Fitting a minibinder to a pentapeptide repeat protein

How can a small helical protein hold on to a surface where oily side chains lie close to acidic ones? Covering hydrophobic groups is favorable, but pulling a carboxylate away from water is costly unless it receives a polar partner. That is the problem this site poses on a pentapeptide repeat-containing protein from Nostocaceae.

Target sequence: MSQHLSSKELGELFFEIDSQPSLKLSELAKTAGLSLAEDYIGADLSDEDLSEDNLSNANFTGANLSNAKLHKTNLSGAILNNADLRNANLSDSNLSDTDLSNANLSGANLFHANLNNSNLKNANLRLR

The starting binder, 81 residues long: SELEEAMEEAEEVIEEEASEEDKERFREFAESLREVHFDALEGRKSLLAKIIVKLLPIYGLDEEVTASVLNVFLKKYFIRR

All structures here are computer models, and every effect on binding is predicted from them rather than measured. Mutations are always in the binder, and each mutant is built from and compared with the best design so far.

Is the binder predicted to bind better with Leu33Asn and Phe78Tyr? Leu33, in helix 2, rests on target Phe14. Phe78, in helix 4, lies against target Leu45 and Glu48 and makes a backbone hydrogen bond with target Asp44.

Prediction: No, much worse. Tyr78 adds a hydrogen bond to Glu48, but Asn33 only grazes Phe14, and binder Tyr59 leaves target Leu5. Lost hydrophobic packing may be responsible, though this mutant cannot separate the mutations.

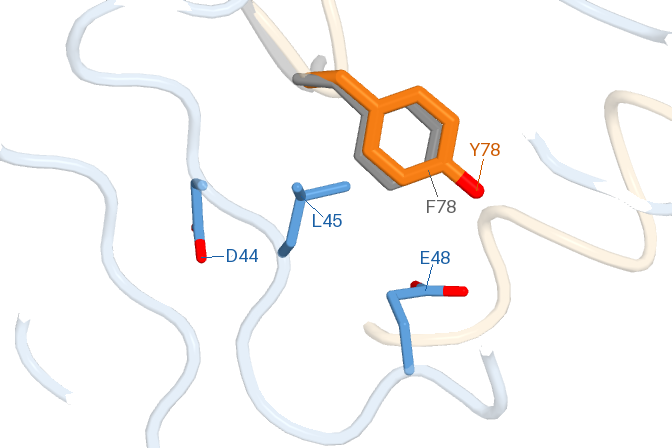
Phe78Tyr beside target Asp44, Leu45 and Glu48, with the old side chain in gray, the new one in orange and target residues in blue. Each close-up shows one of several predicted models, with close polar atoms joined by dashes; the discussion ignores those that don't recur across predictions.

Is the mutant with Tyr59Phe and Ala67Asp predicted to bind more strongly? Tyr59, in helix 3, contacts target Leu5, while Ala67, in helix 4, brushes target Thr31 and Ala32.

Prediction: No, it appears to bind far more weakly, and no reliable complex emerges. A carboxylate beside the target helix could be costly, but the missing hydroxyl may also matter.

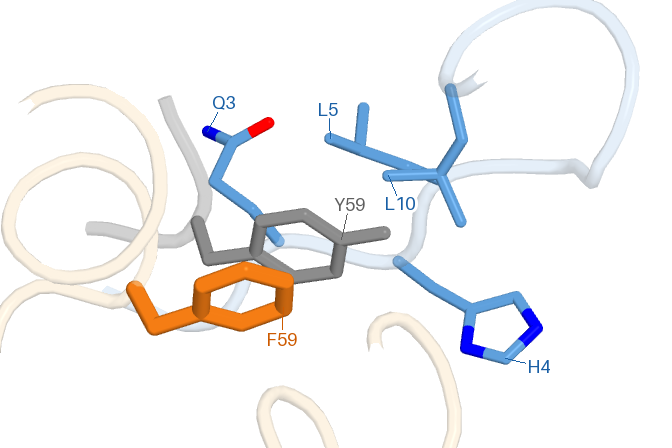
Tyr59Phe with target Gln3, His4, Leu5 and Leu10.

How does Phe78Tyr alone change predicted binding? The original ring sits against target Leu45 and Glu48, with its backbone bonded to target Asp44.

Prediction: It boosts binding and is carried forward. Tyrosine keeps those contacts and hydrogen-bonds to Glu48, probably giving the acid a partner without sacrificing packing. This points to Leu33Asn as the liability in the first mutant.

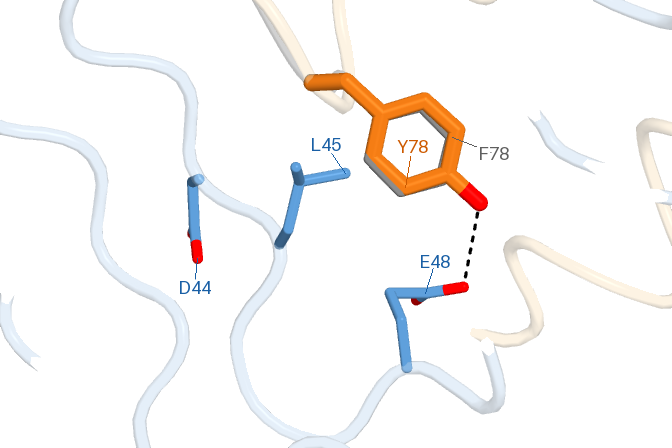
Phe78Tyr with target Asp44, Leu45 and Glu48.

Does the Glu21Ala mutant retain, exceed or fall short of the computed binding of the best design so far? Glu21, in helix 2, has no lasting contact with the target.

Prediction: It retains it. Alanine makes no lasting contact either, so the interface probably has little use for this side chain. Glu21 stays.

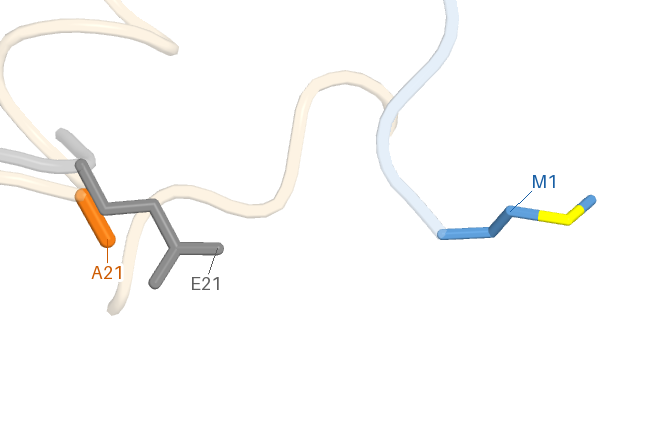
Glu21Ala with target Met1.

Is the binder expected to bind better with Met7Leu and Ser46Gly? Met7, in helix 1, is off the interface, and Ser46, in helix 3, hydrogen-bonds to target Ser22.

Prediction: No, worse. Neither new residue holds a steady contact, and the bond to Ser22 disappears, although binder Asn71 gains packing against target Ala32. Either the lost bond or a change within the binder could contribute.

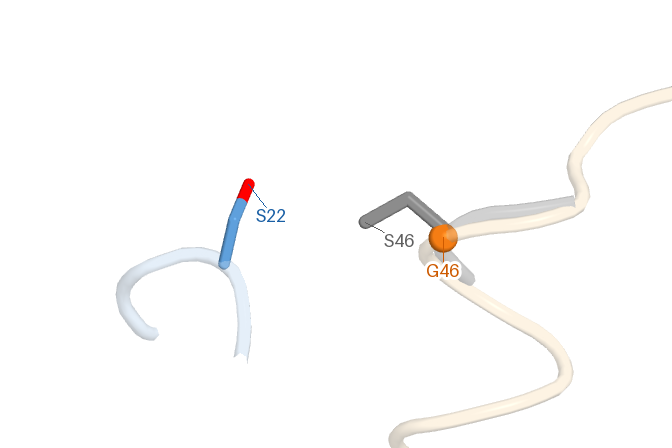
Ser46Gly with target Ser22.

Is the mutant with Ser46Gly and Ala49Ile predicted to bind more strongly? In helix 3, Ser46 bonds to target Ser22 and Ala49 touches target Leu28.

Prediction: Yes, it appears to bind more strongly, and both mutations are kept. Ile49 lies against Leu28, while Gly46 just reaches target Glu48. Binder Glu28 gains a hydrogen bond to target His4, and binder Lys45 one to the backbone of target Asp44. The larger isoleucine plausibly covers Leu28 better, although it is not tested alone. Evidently the Ser22 bond can be spared.

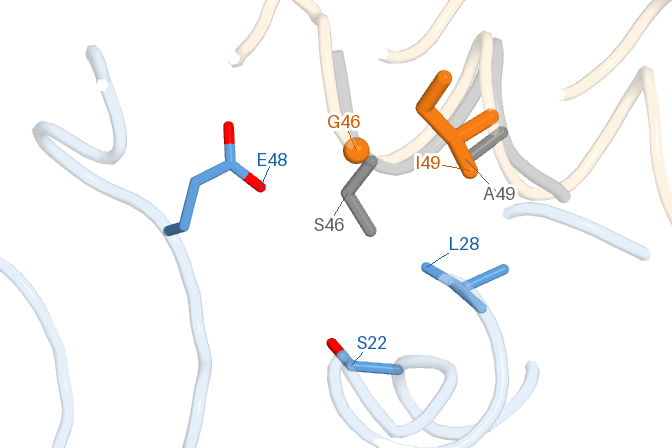
Ala49Ile and Ser46Gly with target Ser22, Leu28 and Glu48.

How do Tyr77Asn and Tyr78Lys change modelled binding? In helix 4, Tyr77 grazes target Asp44. Tyr78 now covers target Leu25, Leu45 and Glu48, alongside its hydrogen bonds to Asp44 and Glu48.

Prediction: They erode it severely, leaving no dependable binding arrangement. Lysine might complement the nearby acids, but it probably cannot replace a broad ring against the leucines. Tyr77Asn may share the blame.

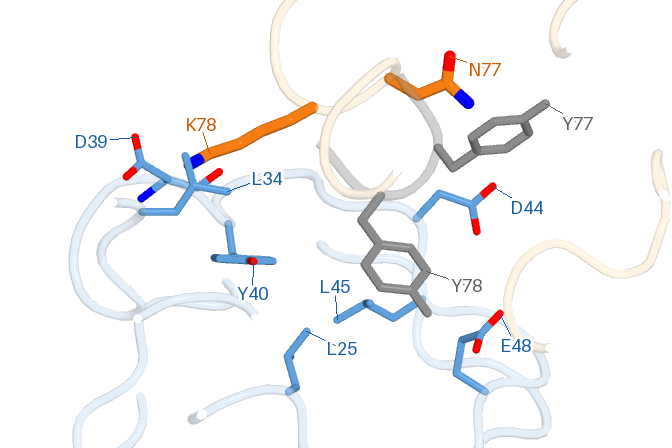
Tyr78Lys and Tyr77Asn, laid onto the earlier design's pose, with target Leu25, Asp44, Leu45 and Glu48.

With Lys45Tyr and Asn71Met, is predicted binding retained, exceeded or reduced? Lys45, in helix 3, forms a salt bridge with target Asp44, bonds to its backbone and touches target Glu48. Asn71, in helix 4, hydrogen-bonds to the backbone of target Ala32.

Prediction: It falls far short. Tyr45 hardly reaches Glu48, and Met71 settles against target Ala32 and Leu34. The added packing apparently cannot repay the lost charge pairing and hydrogen bonds.

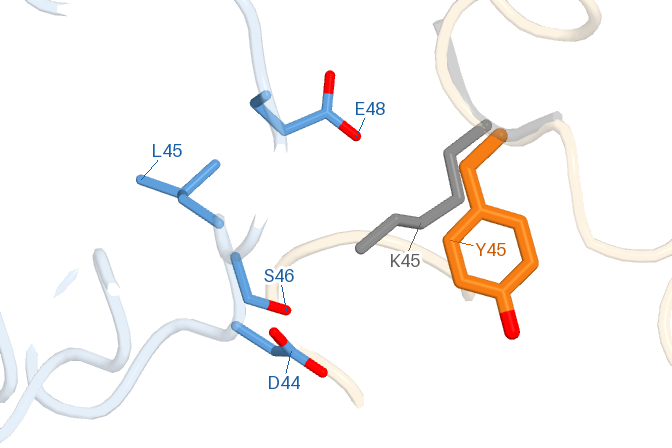
Lys45Tyr with target Asp44, Leu45, Ser46 and Glu48.

Is the binder predicted to bind better with Lys50Ile and Tyr78Arg? Lys50, in helix 3, lies along target Ile17 and Leu23 and bonds to the backbone of target Ile17, Asp18 and Gln20. Tyr78 occupies the patch around target Leu45 and Glu48.

Prediction: No, much worse, and the model finds no convincing placement. Isoleucine has no amino group to offer backbone carbonyls, and arginine replaces an aromatic ring with a charge. Either could be enough.

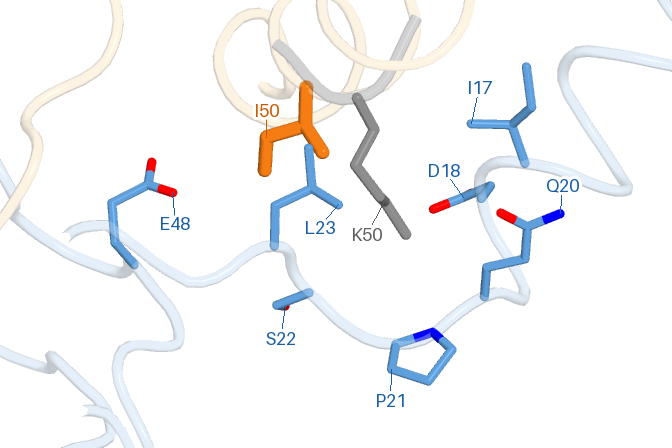
Lys50Ile, laid onto the earlier design's pose, with target Ile17, Asp18, Gln20 and Leu23.

Is the mutant with Tyr78Ala and Arg81Gln predicted to bind more strongly? Tyr78 spans target Leu25, Leu45 and Glu48, and the terminal Arg81 bonds to the backbone of target Asp39 and Ile41.

Prediction: No, it appears far weaker, with no trustworthy docking. Alanine would leave the leucines uncovered. Every mutant lacking a ring at 78 has fared badly, which suggests it matters, although each carries a second mutation.

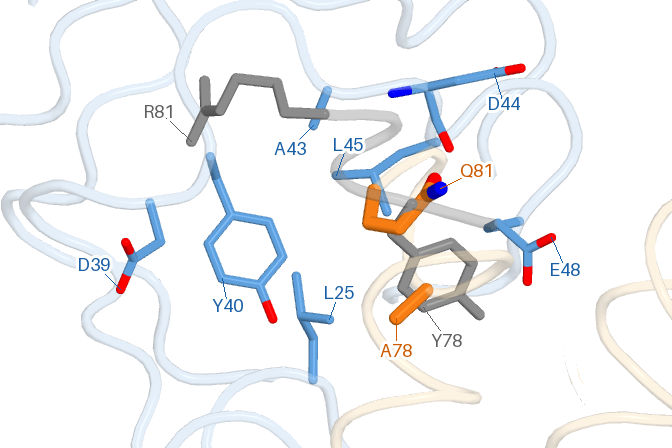
Tyr78Ala and Arg81Gln, laid onto the earlier design's pose, with target Leu25, Asp39, Tyr40, Leu45 and Glu48.

How does Leu47Glu change computed binding? Leu47, in helix 3, rests against target Asp18.

Prediction: It leaves binding about as it is and is not adopted. Glu47 puts a like charge near Asp18, and binder Leu33 and Leu41 lose their packing on target Phe14. Binder Glu35 meanwhile gains contacts with target Ser7 and Leu10, which may compensate.

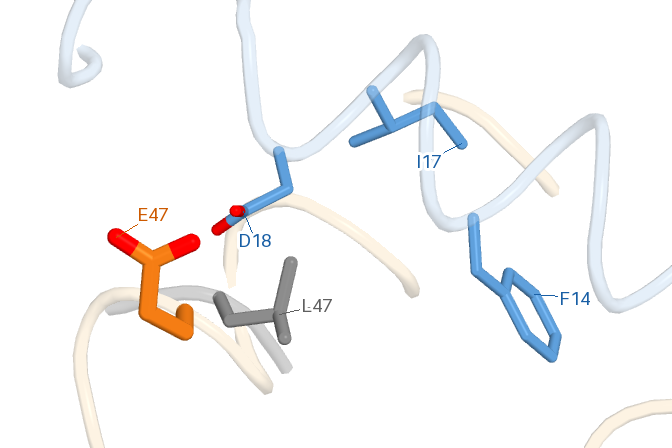
Leu47Glu with target Phe14, Ile17 and Asp18.

Do Ile51Ser and Leu74Val retain, exceed or fall short of the predicted binding of the best design so far? Ile51, in helix 3, meets target Phe14, and Leu74, in helix 4, meets target Leu28 and Leu34.

Prediction: They retain it, and neither is kept. Both smaller side chains still reach the same partners, which may explain the tolerance.

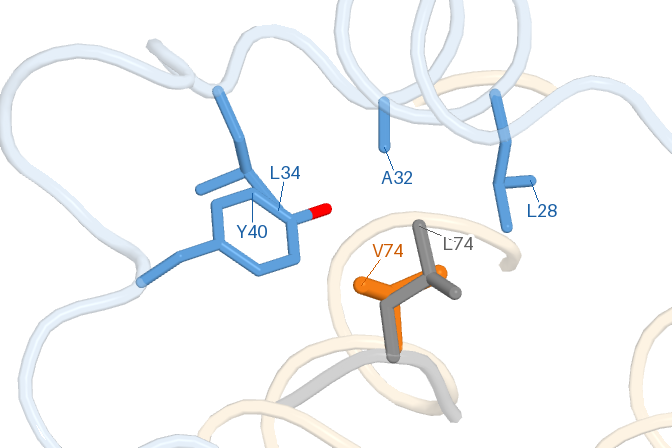
Leu74Val with target Leu28, Ala32, Leu34 and Tyr40.

Is the binder expected to bind better with Val53Glu and Ile79Thr? Val53, in helix 3, covers target Leu23. Ile79, in helix 4, nestles against target Leu34, Asp39 and Tyr40.

Prediction: No, much worse, and the binder has no well-defined position. Both mutations bring polar groups to largely hydrophobic contacts, a likely penalty that cannot be divided between them.

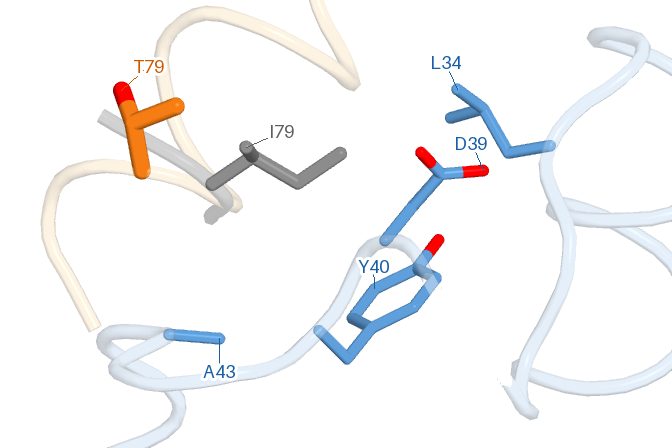
Ile79Thr, laid onto the earlier design's pose, with target Leu34, Asp39, Tyr40 and Ala43.

Is the Leu47His mutant predicted to bind more strongly? Here again the leucine's partner is target Asp18.

Prediction: No, it appears comparable, so Leu47 stays. Histidine packs against Asp18 and hydrogen-bonds to it, but binder Leu33 and Leu41 again slip off target Phe14. With leucine, glutamate and histidine faring alike, this position seems undemanding.

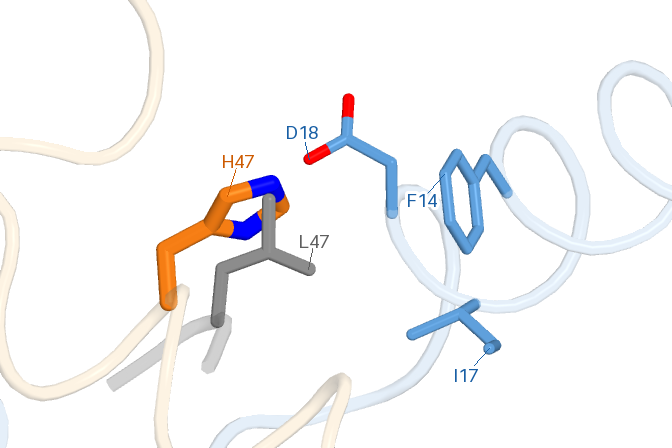
Leu47His with target Phe14, Ile17 and Asp18.

How do Ser32Val and Gly46Lys change modelled binding? Ser32, in helix 2, skims target Leu5 and Leu10, and Gly46 skims target Glu48.

Prediction: They erode it sharply. Val32 packs against Leu10, but Lys46 scarcely meets target Asp47 and Glu48, and binder Lys45 loses its salt bridge and backbone bond to target Asp44. A long side chain at 46 may displace its neighbor, though valine's role is unresolved.

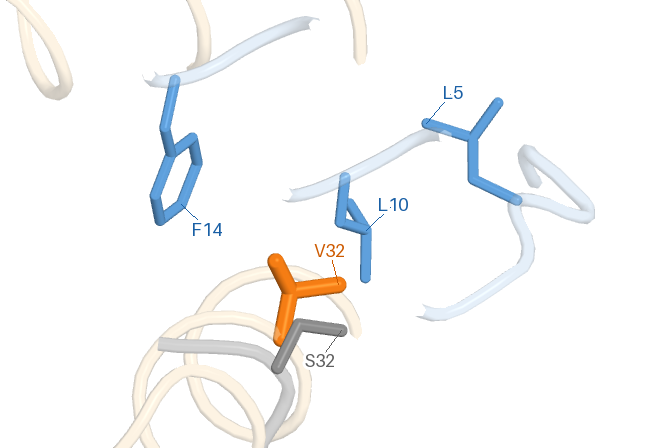
Ser32Val with target Leu5, Leu10 and Phe14.

With Glu28Asp and Glu35Thr, is computed binding retained, exceeded or reduced? In helix 2, Glu28 touches and hydrogen-bonds to target His4, while Glu35 grazes target Ser7.

Prediction: It is retained, and the pair is set aside. Asp28 bonds instead to target Ser2 and the backbone of target Gln3, and Thr35 stays peripheral. The target's N-terminal loop seems to offer interchangeable partners.

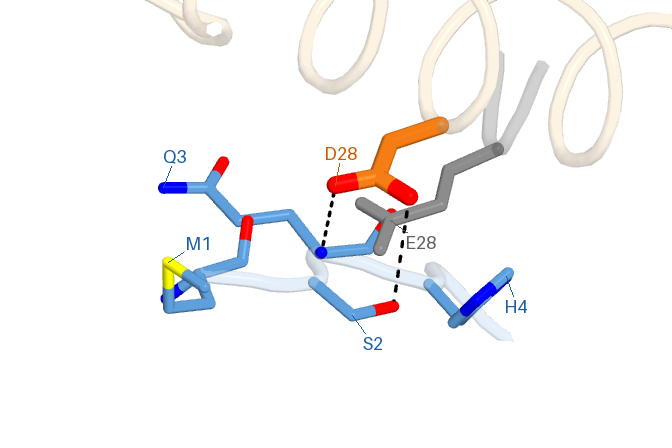
Glu28Asp with target Met1, Ser2, Gln3 and His4.

Is the binder predicted to bind better with Arg25Lys and Ile51Asn? Arg25, in helix 2, lightly touches target Met1, and Ile51 sits on target Phe14.

Prediction: No, about the same, so neither is adopted here. Lys25 remains marginal, and Asn51 shifts to target Ile17 while binder His37 picks up Phe14. That substitute contact may soften the loss of isoleucine.

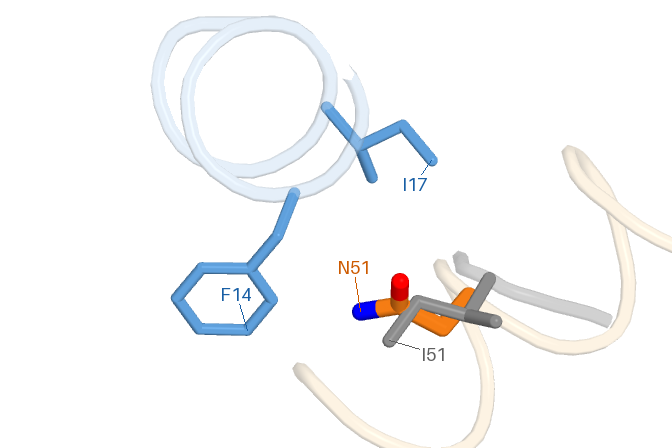
Ile51Asn with target Phe14 and Ile17.

Is the mutant with Arg25Lys and Ser68Leu predicted to bind more strongly? Arg25 only brushes target Met1, and Ser68, in helix 4, has no steady partner on the target.

Prediction: Yes, it appears to bind more strongly, and both are kept. Neither new side chain gains a contact, so direct interactions do not explain the result. Binder Tyr78 now reaches target Tyr40, and binder Lys45 gains a salt bridge with target Glu48 while moving its backbone bond from target Asp44 to target Ser46. The effect may be indirect, perhaps through leucine's preference for helices.

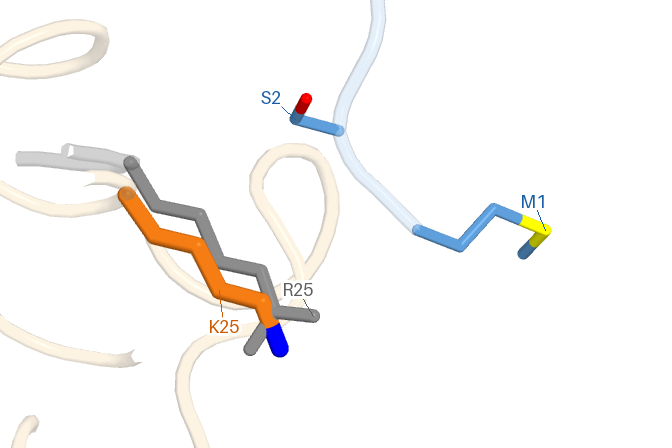
Arg25Lys with target Met1 and Ser2.

This last mutant is the best design overall, combining Arg25Lys, Ser46Gly, Ala49Ile, Ser68Leu and Phe78Tyr. Its modelled interface is well defined, and it is predicted to bind far better than the start.

Final sequence: SELEEAMEEAEEVIEEEASEEDKEKFREFAESLREVHFDALEGRKGLLIKIIVKLLPIYGLDEEVTALVLNVFLKKYYIRR

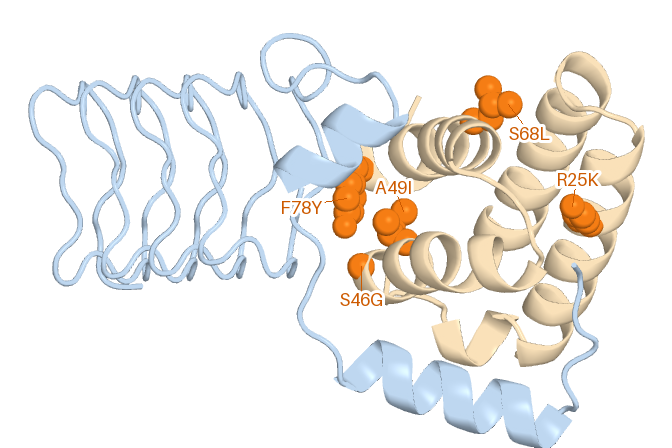
The final complex, with the target in pale blue, the binder in pale orange and side chains that differ from the start as orange spheres.

What does this target want from a binder? The predictions favor hydrophobic cover with well-placed hydrogen-bond donors. The clearest preference is tyrosine at binder position 78, covering target Leu25, Tyr40 and Leu45 while bonding to target Glu48. Evidence from paired mutations supports nonpolar binder residues at 33 against target Phe14, 49 against Leu28, 53 against Leu23, and 79 against Leu34 and Tyr40. It also supports binder Lys45 beside the target's Asp44 and Glu48, and binder Lys50 and Asn71 facing the target backbone.

Binder positions 21, 28, 35, 47, 51 and 74 tolerate the substitutions tried. The predictions argue against removing the ring at 78, making positions 33, 53 or 79 polar, and trading the donors at 45, 50 and 71 for hydrophobic bulk. They also suggest caution with an acid at 67 or a long side chain at 46.